Designing a nanobody against a replication initiator domain

A methionine set in a loop between a glycine and a proline marks this site on the Replication initiator A N-terminal domain-containing protein of Veillonella montpellierensis. The site also offers aromatic rings, arginines and a pair of aspartates.

Target sequence: MKNSFIQVNKKLIMKLGVDVAVLYSVLLDNKSFASSRNRLYDDGYFHVSVDRLKSFTGYCKKTQNKLLLVLEKNKLIKIAYFGMPKRRFIKVL

Starting nanobody: QVQLQESGGGLVQAGGSLRLSCAASGSISRITITTWYRQAPGKQREWVATMYSPDIDYYASSVEGRFTLSRDNAKNTVYLQMNSLKPEDTAVYYCNLWRSSRDYWGQGTQVTVSS

Computed backbone of the complex, before any changes:
């Protein structure tokens, strides 16, 4: 297993707090993974399950939703729910 | 803009097969979320199947095992293979494409299954 690191933007920590800044970096990492697996849609959305984010962050669904909403309100991401069964999609702006 | 055209409907005897096509035009890339719905006269529109990607699809319990989604990226077309058709599958079938928070719908194609 390779060493696993993520870079977190210090200005984002100062502006929005450490939890939001870390989640943003995890989303950037997940976007890269989705792209490498041909799972990044041409409009920039990718699927981000609750379980996947929990495995990287330890945050439960409620906490994920709270932090994701902060990112969206700050125009760093867009969140969409679509499909049957419904899935959560994220686009990084 | 994206435009959708369904085809492949028709009249078939129970136990028969049909393949529906949903052809998309415009700037659609290799991965789109495509959903099939159907609506019988006097009933509410019913979810049938969703393709999230070429290797990820889901089916309503009423059609699972009988219907199969597939995709031809070169033709920008999604297919719904319908086998072991039953009279209760009679409906207008619609395809839906989701992209960038927008829904696109086709005109529908009639499927009629006689007993």

All structures and binding effects here, however believable, come from computation and not from measurement. Residues are numbered sequentially along each chain, without an antibody numbering scheme. Each round makes changes to the binder, starting from the best design so far, and is compared with that design. Its changes carry forward only if it comes out ahead.

1. What do S27→L, Y52→W and Y58→W do? Binder S27 has no steady contact, while Y52 in CDR2 lies against target G83, P85, R87 and F89 and hydrogen-bonds to the backbone of M84 and P85. Binder Y58 touches target P85 and hydrogen-bonds to R87. The variant is expected to be a much weaker binder. It has no reliable pose, perhaps because tryptophan is too bulky beside this loop.

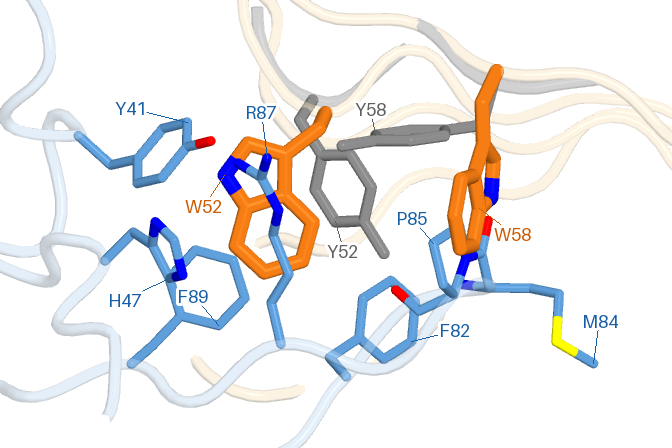
Y52→W and Y58→W overlaid on the earlier pose, with old side chains gray, new ones orange, and target residues including P85 and R87 blue. Throughout, dashed lines are the polar contacts of just the one model drawn; only those that persist from model to model count as bonds in the text.

2. How do I28→N, Y52→T and I56→E fare? Binder I28 grazes target D42, Y52 holds the target's M84 loop, and I56 rests on target R39. A much weaker binder is expected. The variant cannot be placed with confidence, and threonine may be too short to reach the loop backbone.

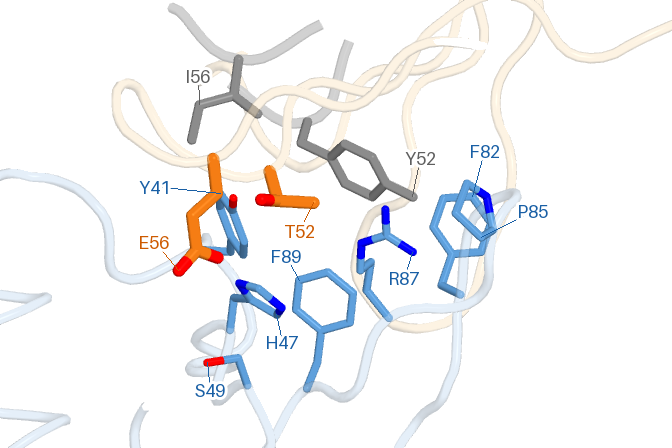
Y52→T and I56→E near target Y41, H47, P85 and R87.

3. What follows from P54→N and D55→E? In CDR2, P54 has no steady partner and D55 forms a salt bridge with target R39. This design is expected to be a weaker binder. No dependable pose emerges, so contacts cannot explain the result.

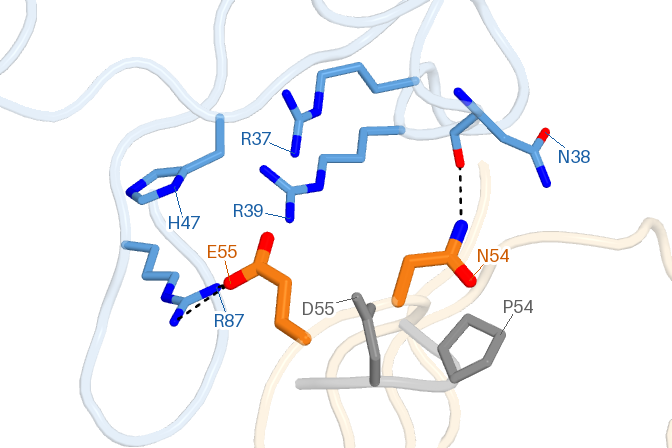
P54→N and D55→E beside target R37, N38, R39 and R87.

4. What if D55→E comes with W98→R and D103→E? Binder D55 pairs with target R39. In CDR3, W98 lies against target Y45 and F82, and D103 grazes that same F82. The result is expected to be a stronger binder and becomes the best design so far. Binder E55 rests on target R39 and forms a salt bridge with R87, while binder R98 keeps the F82 contact and E103 has no steady partner. Glutamate's longer reach among the arginines may help, though no single change can be credited.

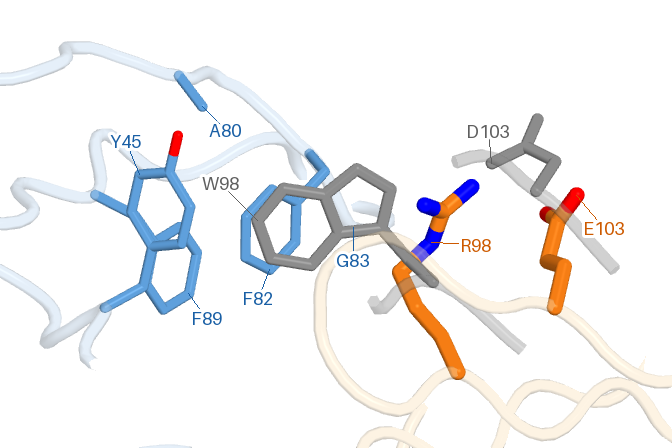
W98→R and D103→E near target Y45 and F82.

5. How do I31→N and S100→T affect the interface? In CDR1, I31 sits against target N38, R39 and Y41. Binder S100 touches target Y41 and hydrogen-bonds to D43. The pair is expected to give a stronger binder, and both changes are kept. Binder N31 hydrogen-bonds to the backbone of target N38 and L40, while T100 adds contact with target Y45 and F82. An amide plausibly suits exposed backbone, and threonine's extra methyl group suits aromatic rings.

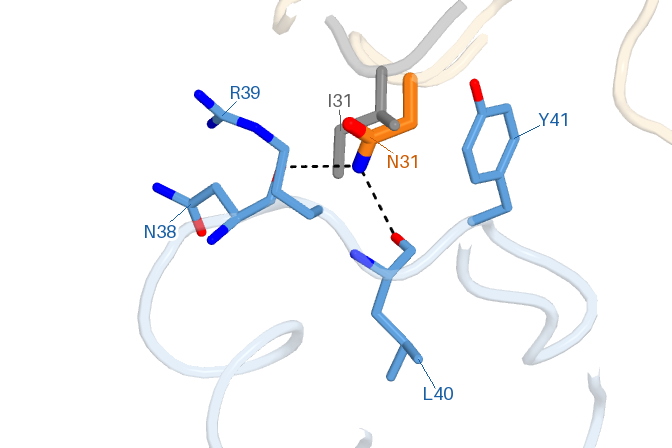
I31→N beside target N38, R39, L40 and Y41.

6. What happens with S53→G and P54→N? Binder S53 only brushes target Y41, and P54 now rests on target R39. This variant is expected to be a stronger binder and is carried forward. The backbone of G53 hydrogen-bonds to target Y41, and N54 bonds to target R39 and the backbone of R37 and N38. Since P54→N also appears in round 3, its value may depend on its surroundings, such as a flexible glycine next door.

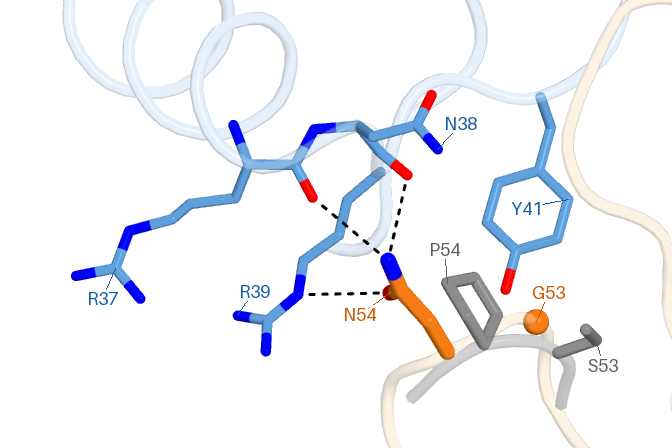
S53→G and P54→N near target R37, N38, R39 and Y41.

7. Where do T50→D and N54→S lead? Binder T50 hydrogen-bonds to the backbone of target M84, and N54 bonds to target R37, N38 and R39. The design is expected to be a much weaker binder, and its pose is uncertain. Serine may fall short of asparagine's partners, and aspartate may bury a charge beside the methionine.

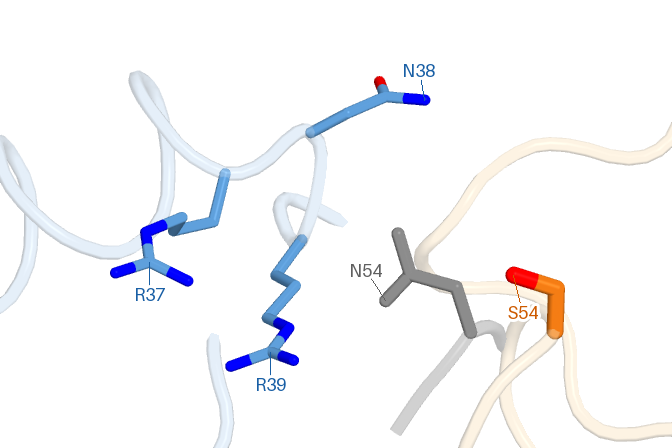
N54→S overlaid on the earlier pose, with target R37, N38 and R39.

8. What about Y52→W with Y58→R? Both binder tyrosines contact target P85 and R87, and Y52 also bonds to the loop backbone. The expectation is a much weaker binder. With no trustworthy pose, the reasons are inferred: tryptophan lacks tyrosine's hydroxyl, and arginine could repel target R87.

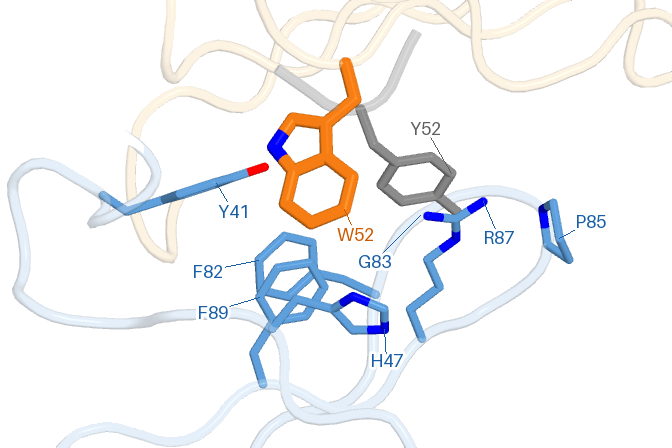
Y52→W among target G83, P85, R87 and F89.

9. How does the design respond to N31→A, I56→P and S101→R? Binder N31 bonds to the backbone of target N38 and L40, while I56 and S101 only graze target R87 and F82, respectively. It is expected to be a much weaker binder. Binder A31 keeps a backbone bond to target L40 but has no amide to offer, P56 has no steady contact, and R101 rests on target F82. The lost amide bonds probably matter, and proline may distort CDR2, where G53 loses its bond to target Y41.

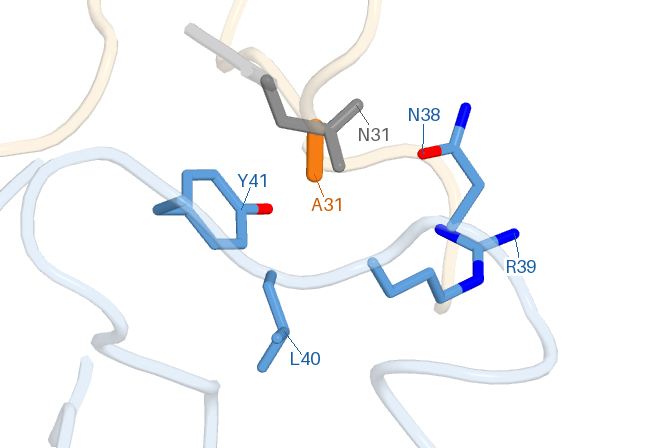
N31→A beside target N38, L40 and Y41.

10. What comes of Y52→L and S101→Y? Binder Y52 sits against the target's M84 loop, and S101 lightly touches target F82. These changes are expected to make a much weaker binder. No clear pose is found. Leucine is hydrophobic, but presumably cannot stand in for a ring that also donates a hydrogen bond.

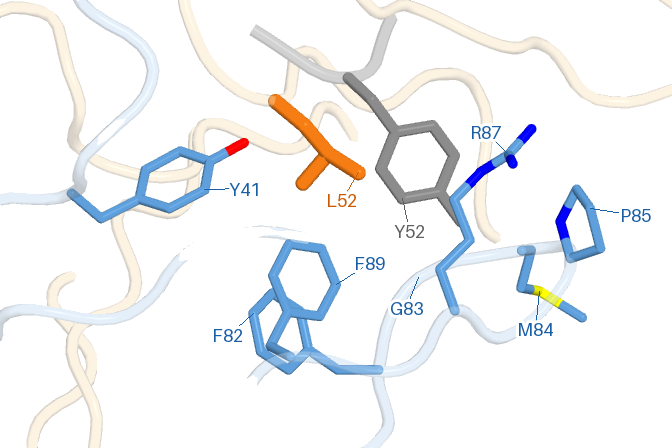
Y52→L near target M84, P85, R87 and F89.

11. What do G53→H, E55→H and T100→R bring? Binder G53 and E55 hydrogen-bond to target Y41, with E55 also touching target R39. Binder T100 nestles among target Y41, D42, Y45 and F82. A much weaker binder is expected, with no settled pose. Larger side chains may crowd positions 53 and 100, and histidine at 55 removes a negative charge near the target's arginines.

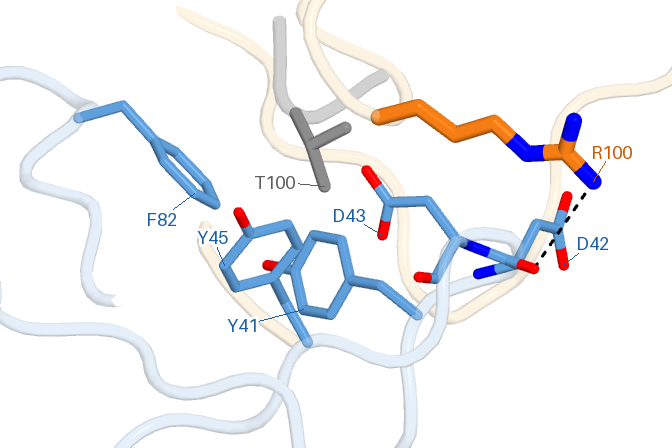
T100→R among target Y41, D42, Y45 and F82.

12. What is the effect of N31→I and T100→S? Binder N31 bonds to the backbone of target N38 and L40, and T100 touches target Y41, D42, Y45 and F82. This reversal of round 5 is expected to be a much weaker binder. Binder I31 rests on target R39 and Y41 without those hydrogen bonds, and S100 makes only glancing contact. That supports the amide and the methyl group as a pair, without separating their contributions.

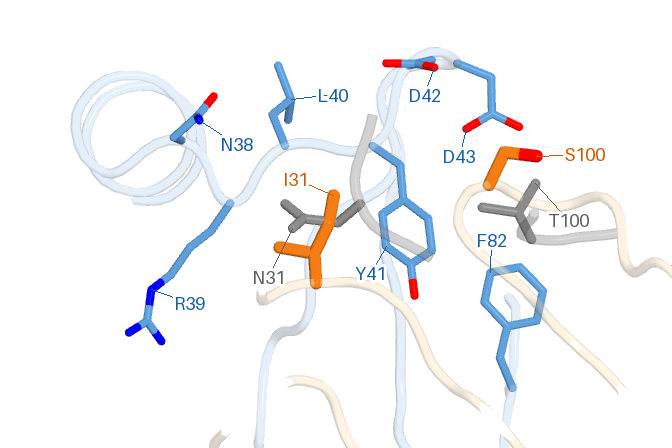
N31→I and T100→S near target N38, L40, Y41 and F82.

13. How do Y58→D and R99→T turn out? Binder Y58 touches target P85 and hydrogen-bonds to R87, while binder R99 forms a salt bridge with target D42. The variant is expected to be a stronger binder and becomes the best design so far. Binder D58 keeps the proline contact and forms a salt bridge with target R87, and I56 settles against target H47 and R87. Binder T99 only skims target D42, so the new charge pair may outweigh the lost one.

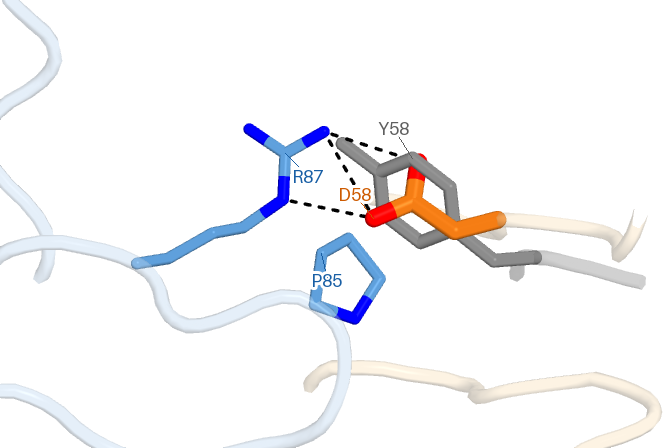
Y58→D beside target P85 and R87.

14. What results from N54→G, I56→P and D58→E? Binder N54 bonds to target R37, N38 and R39, I56 lies on target H47 and R87, and D58 pairs with that same R87. This combination is expected to be a much weaker binder. Binder E58 preserves the salt bridge, but G54 hardly reaches the target and P56 has no steady partner. The losses at 54 and 56 are therefore the likelier cause.

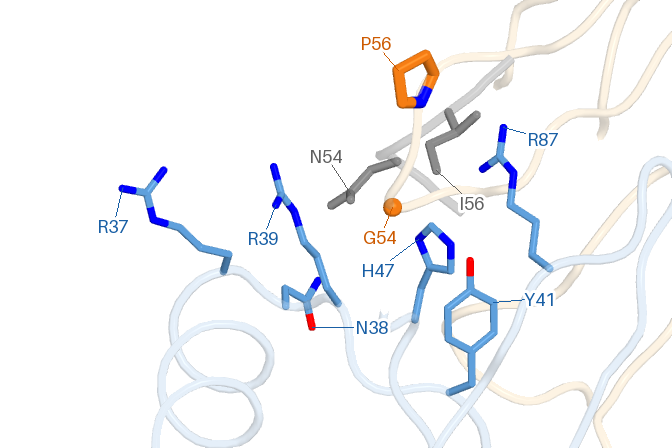
N54→G and I56→P near target R37, N38, R39, H47 and R87.

15. What if Y52→M is paired with E55→D? Binder Y52 bonds to the backbone of target M84 and P85. Binder E55 now touches target R39, hydrogen-bonds to target H47 and forms a salt bridge with target R52. The pair is expected to yield a much weaker binder. The pose is unresolved, but methionine lacks a hydroxyl, and aspartate may be too short for glutamate's present partners.

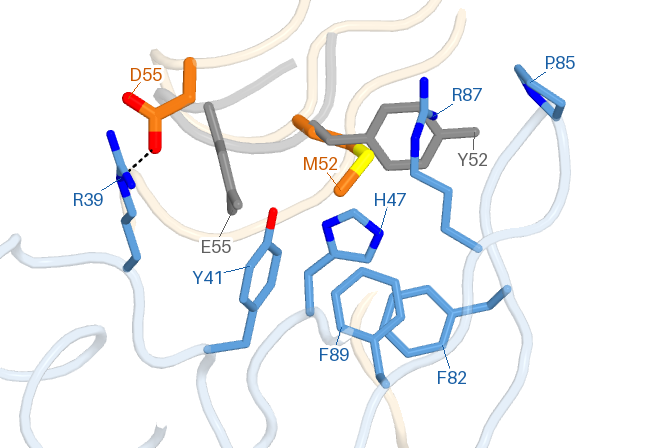
Y52→M and E55→D near target R39, H47, P85 and R87.

16. How do E55→T and T100→Y play out? Binder E55 engages target R39, H47 and R52. Binder T100 bonds to the backbone of target D42 and touches Y45 and F82. The design is expected to be a much weaker binder. Binder Y100 still meets target Y45, A80 and F82, but T55 makes only faint contact and N54 loses its bonds to target R37 and R39. The larger ring apparently cannot make up for the lost polar contacts.

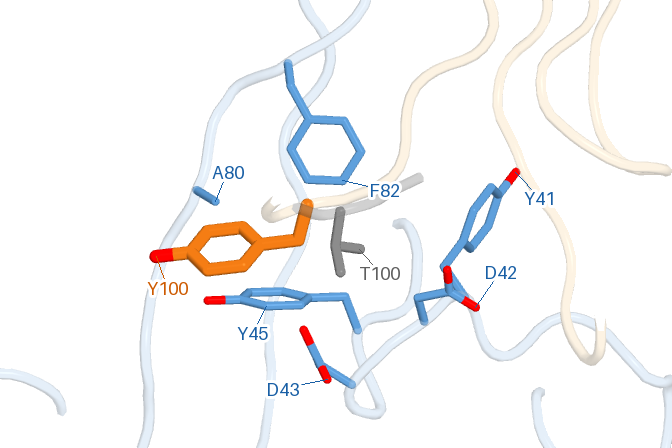
T100→Y near target D42, Y45, A80 and F82.

17. What do T32→V and Y52→V do together? Binder T32 brushes target Y41, while Y52 lies against target G83 and R87 and bonds to the loop between them. A much weaker binder is expected. Binder V32 behaves much as threonine does, but V52 loses the loop bonds and only grazes target Y41 and F89. That points to position 52 as the likely cause.

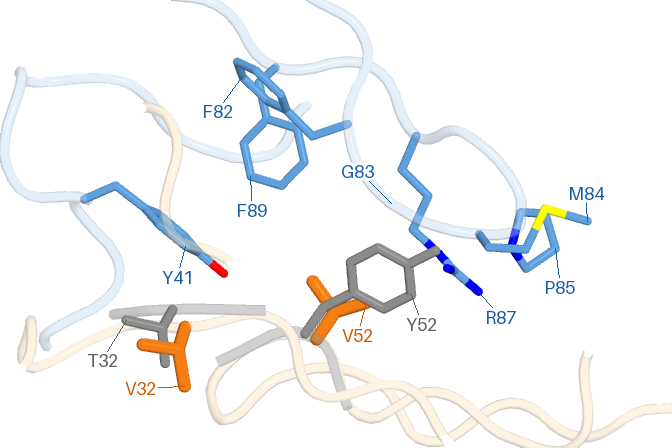
T32→V and Y52→V near target Y41, M84, P85 and F89.

18. Where do Y52→S and T99→F take the design? Binder Y52 bonds to the target's M84 loop, and T99 scarcely meets target D42. It is expected to be a much weaker binder and has no convincing pose. Serine carries a hydroxyl, but probably cannot deliver it to the loop without the length of tyrosine's ring.

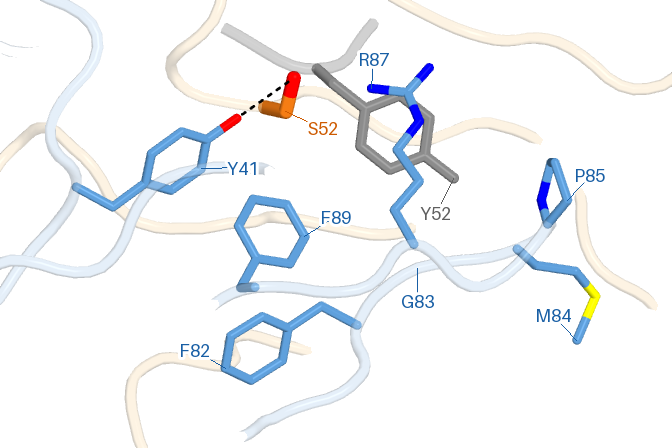
Y52→S near target G83, M84, P85 and R87.

19. What happens with R30→Y and I56→V? Binder R30 lies along target Y41 and D42, and I56 touches target H47 and R87. This variant is expected to be a much weaker binder, and it cannot be reliably positioned. Losing a positive charge near target D42 may hurt, as may shortening the side chain at 56.

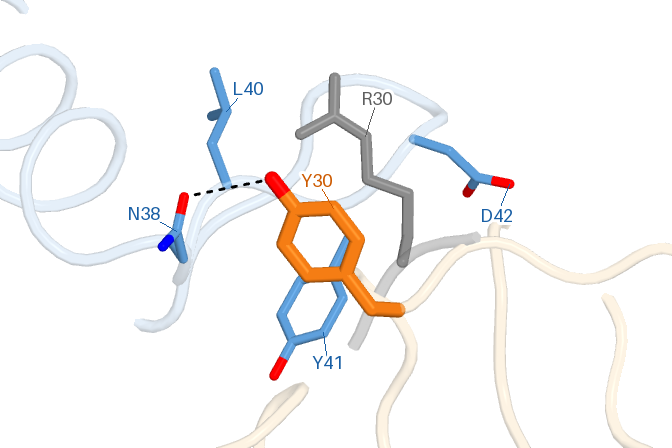
R30→Y beside target N38, L40, Y41 and D42.

The best design overall comes from round 13 and is expected to be a much stronger binder than the start, with a confidently predicted interface. It carries I31→N, S53→G, P54→N, D55→E, Y58→D, W98→R, R99→T, S100→T and D103→E.

Final sequence: QVQLQESGGGLVQAGGSLRLSCAASGSISRNTITTWYRQAPGKQREWVATMYGNEIDDYASSVEGRFTLSRDNAKNTVYLQMNSLKPEDTAVYYCNLRTTSREYWGQGTQVTVSS

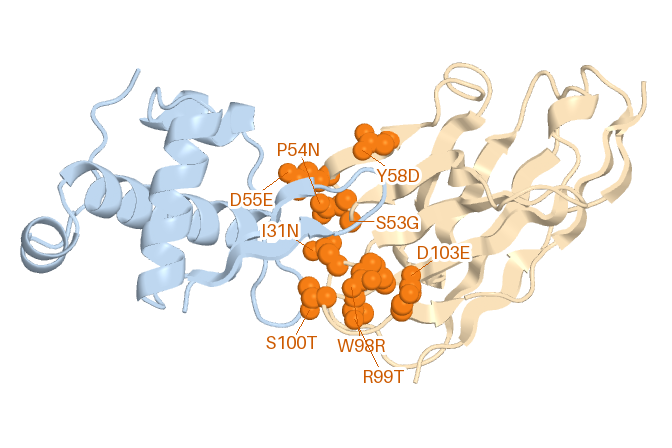
The whole final complex, with the target pale blue, the binder pale orange and side chains that differ from the start as orange spheres.

The predictions favor a binder that hydrogen-bonds to the backbone of both target loops. On one side, binder Y52, helped by T50 and framework W47, holds the loop around target M84 and P85. On the other, binder N31 and N54 offer amides to the stretch from target R37 to L40, while the backbone of binder G53 bonds to target Y41.

They also favor acidic side chains at binder positions 55 and 58, facing target R52 and R87, with isoleucine at 56 against target H47 and R87. The target's aromatic rings are met by the compact binder residues I33 and T100 and the long side chains of R30 and R98.

The predictions most consistently disfavor replacing binder Y52, whether with a larger ring, an aliphatic chain or a small polar group. They also argue against removing the amides at 31 and 54, placing proline at 56, or adding bulk at 100. Because every round combines changes, these preferences are inferred from patterns across rounds and not from isolated tests.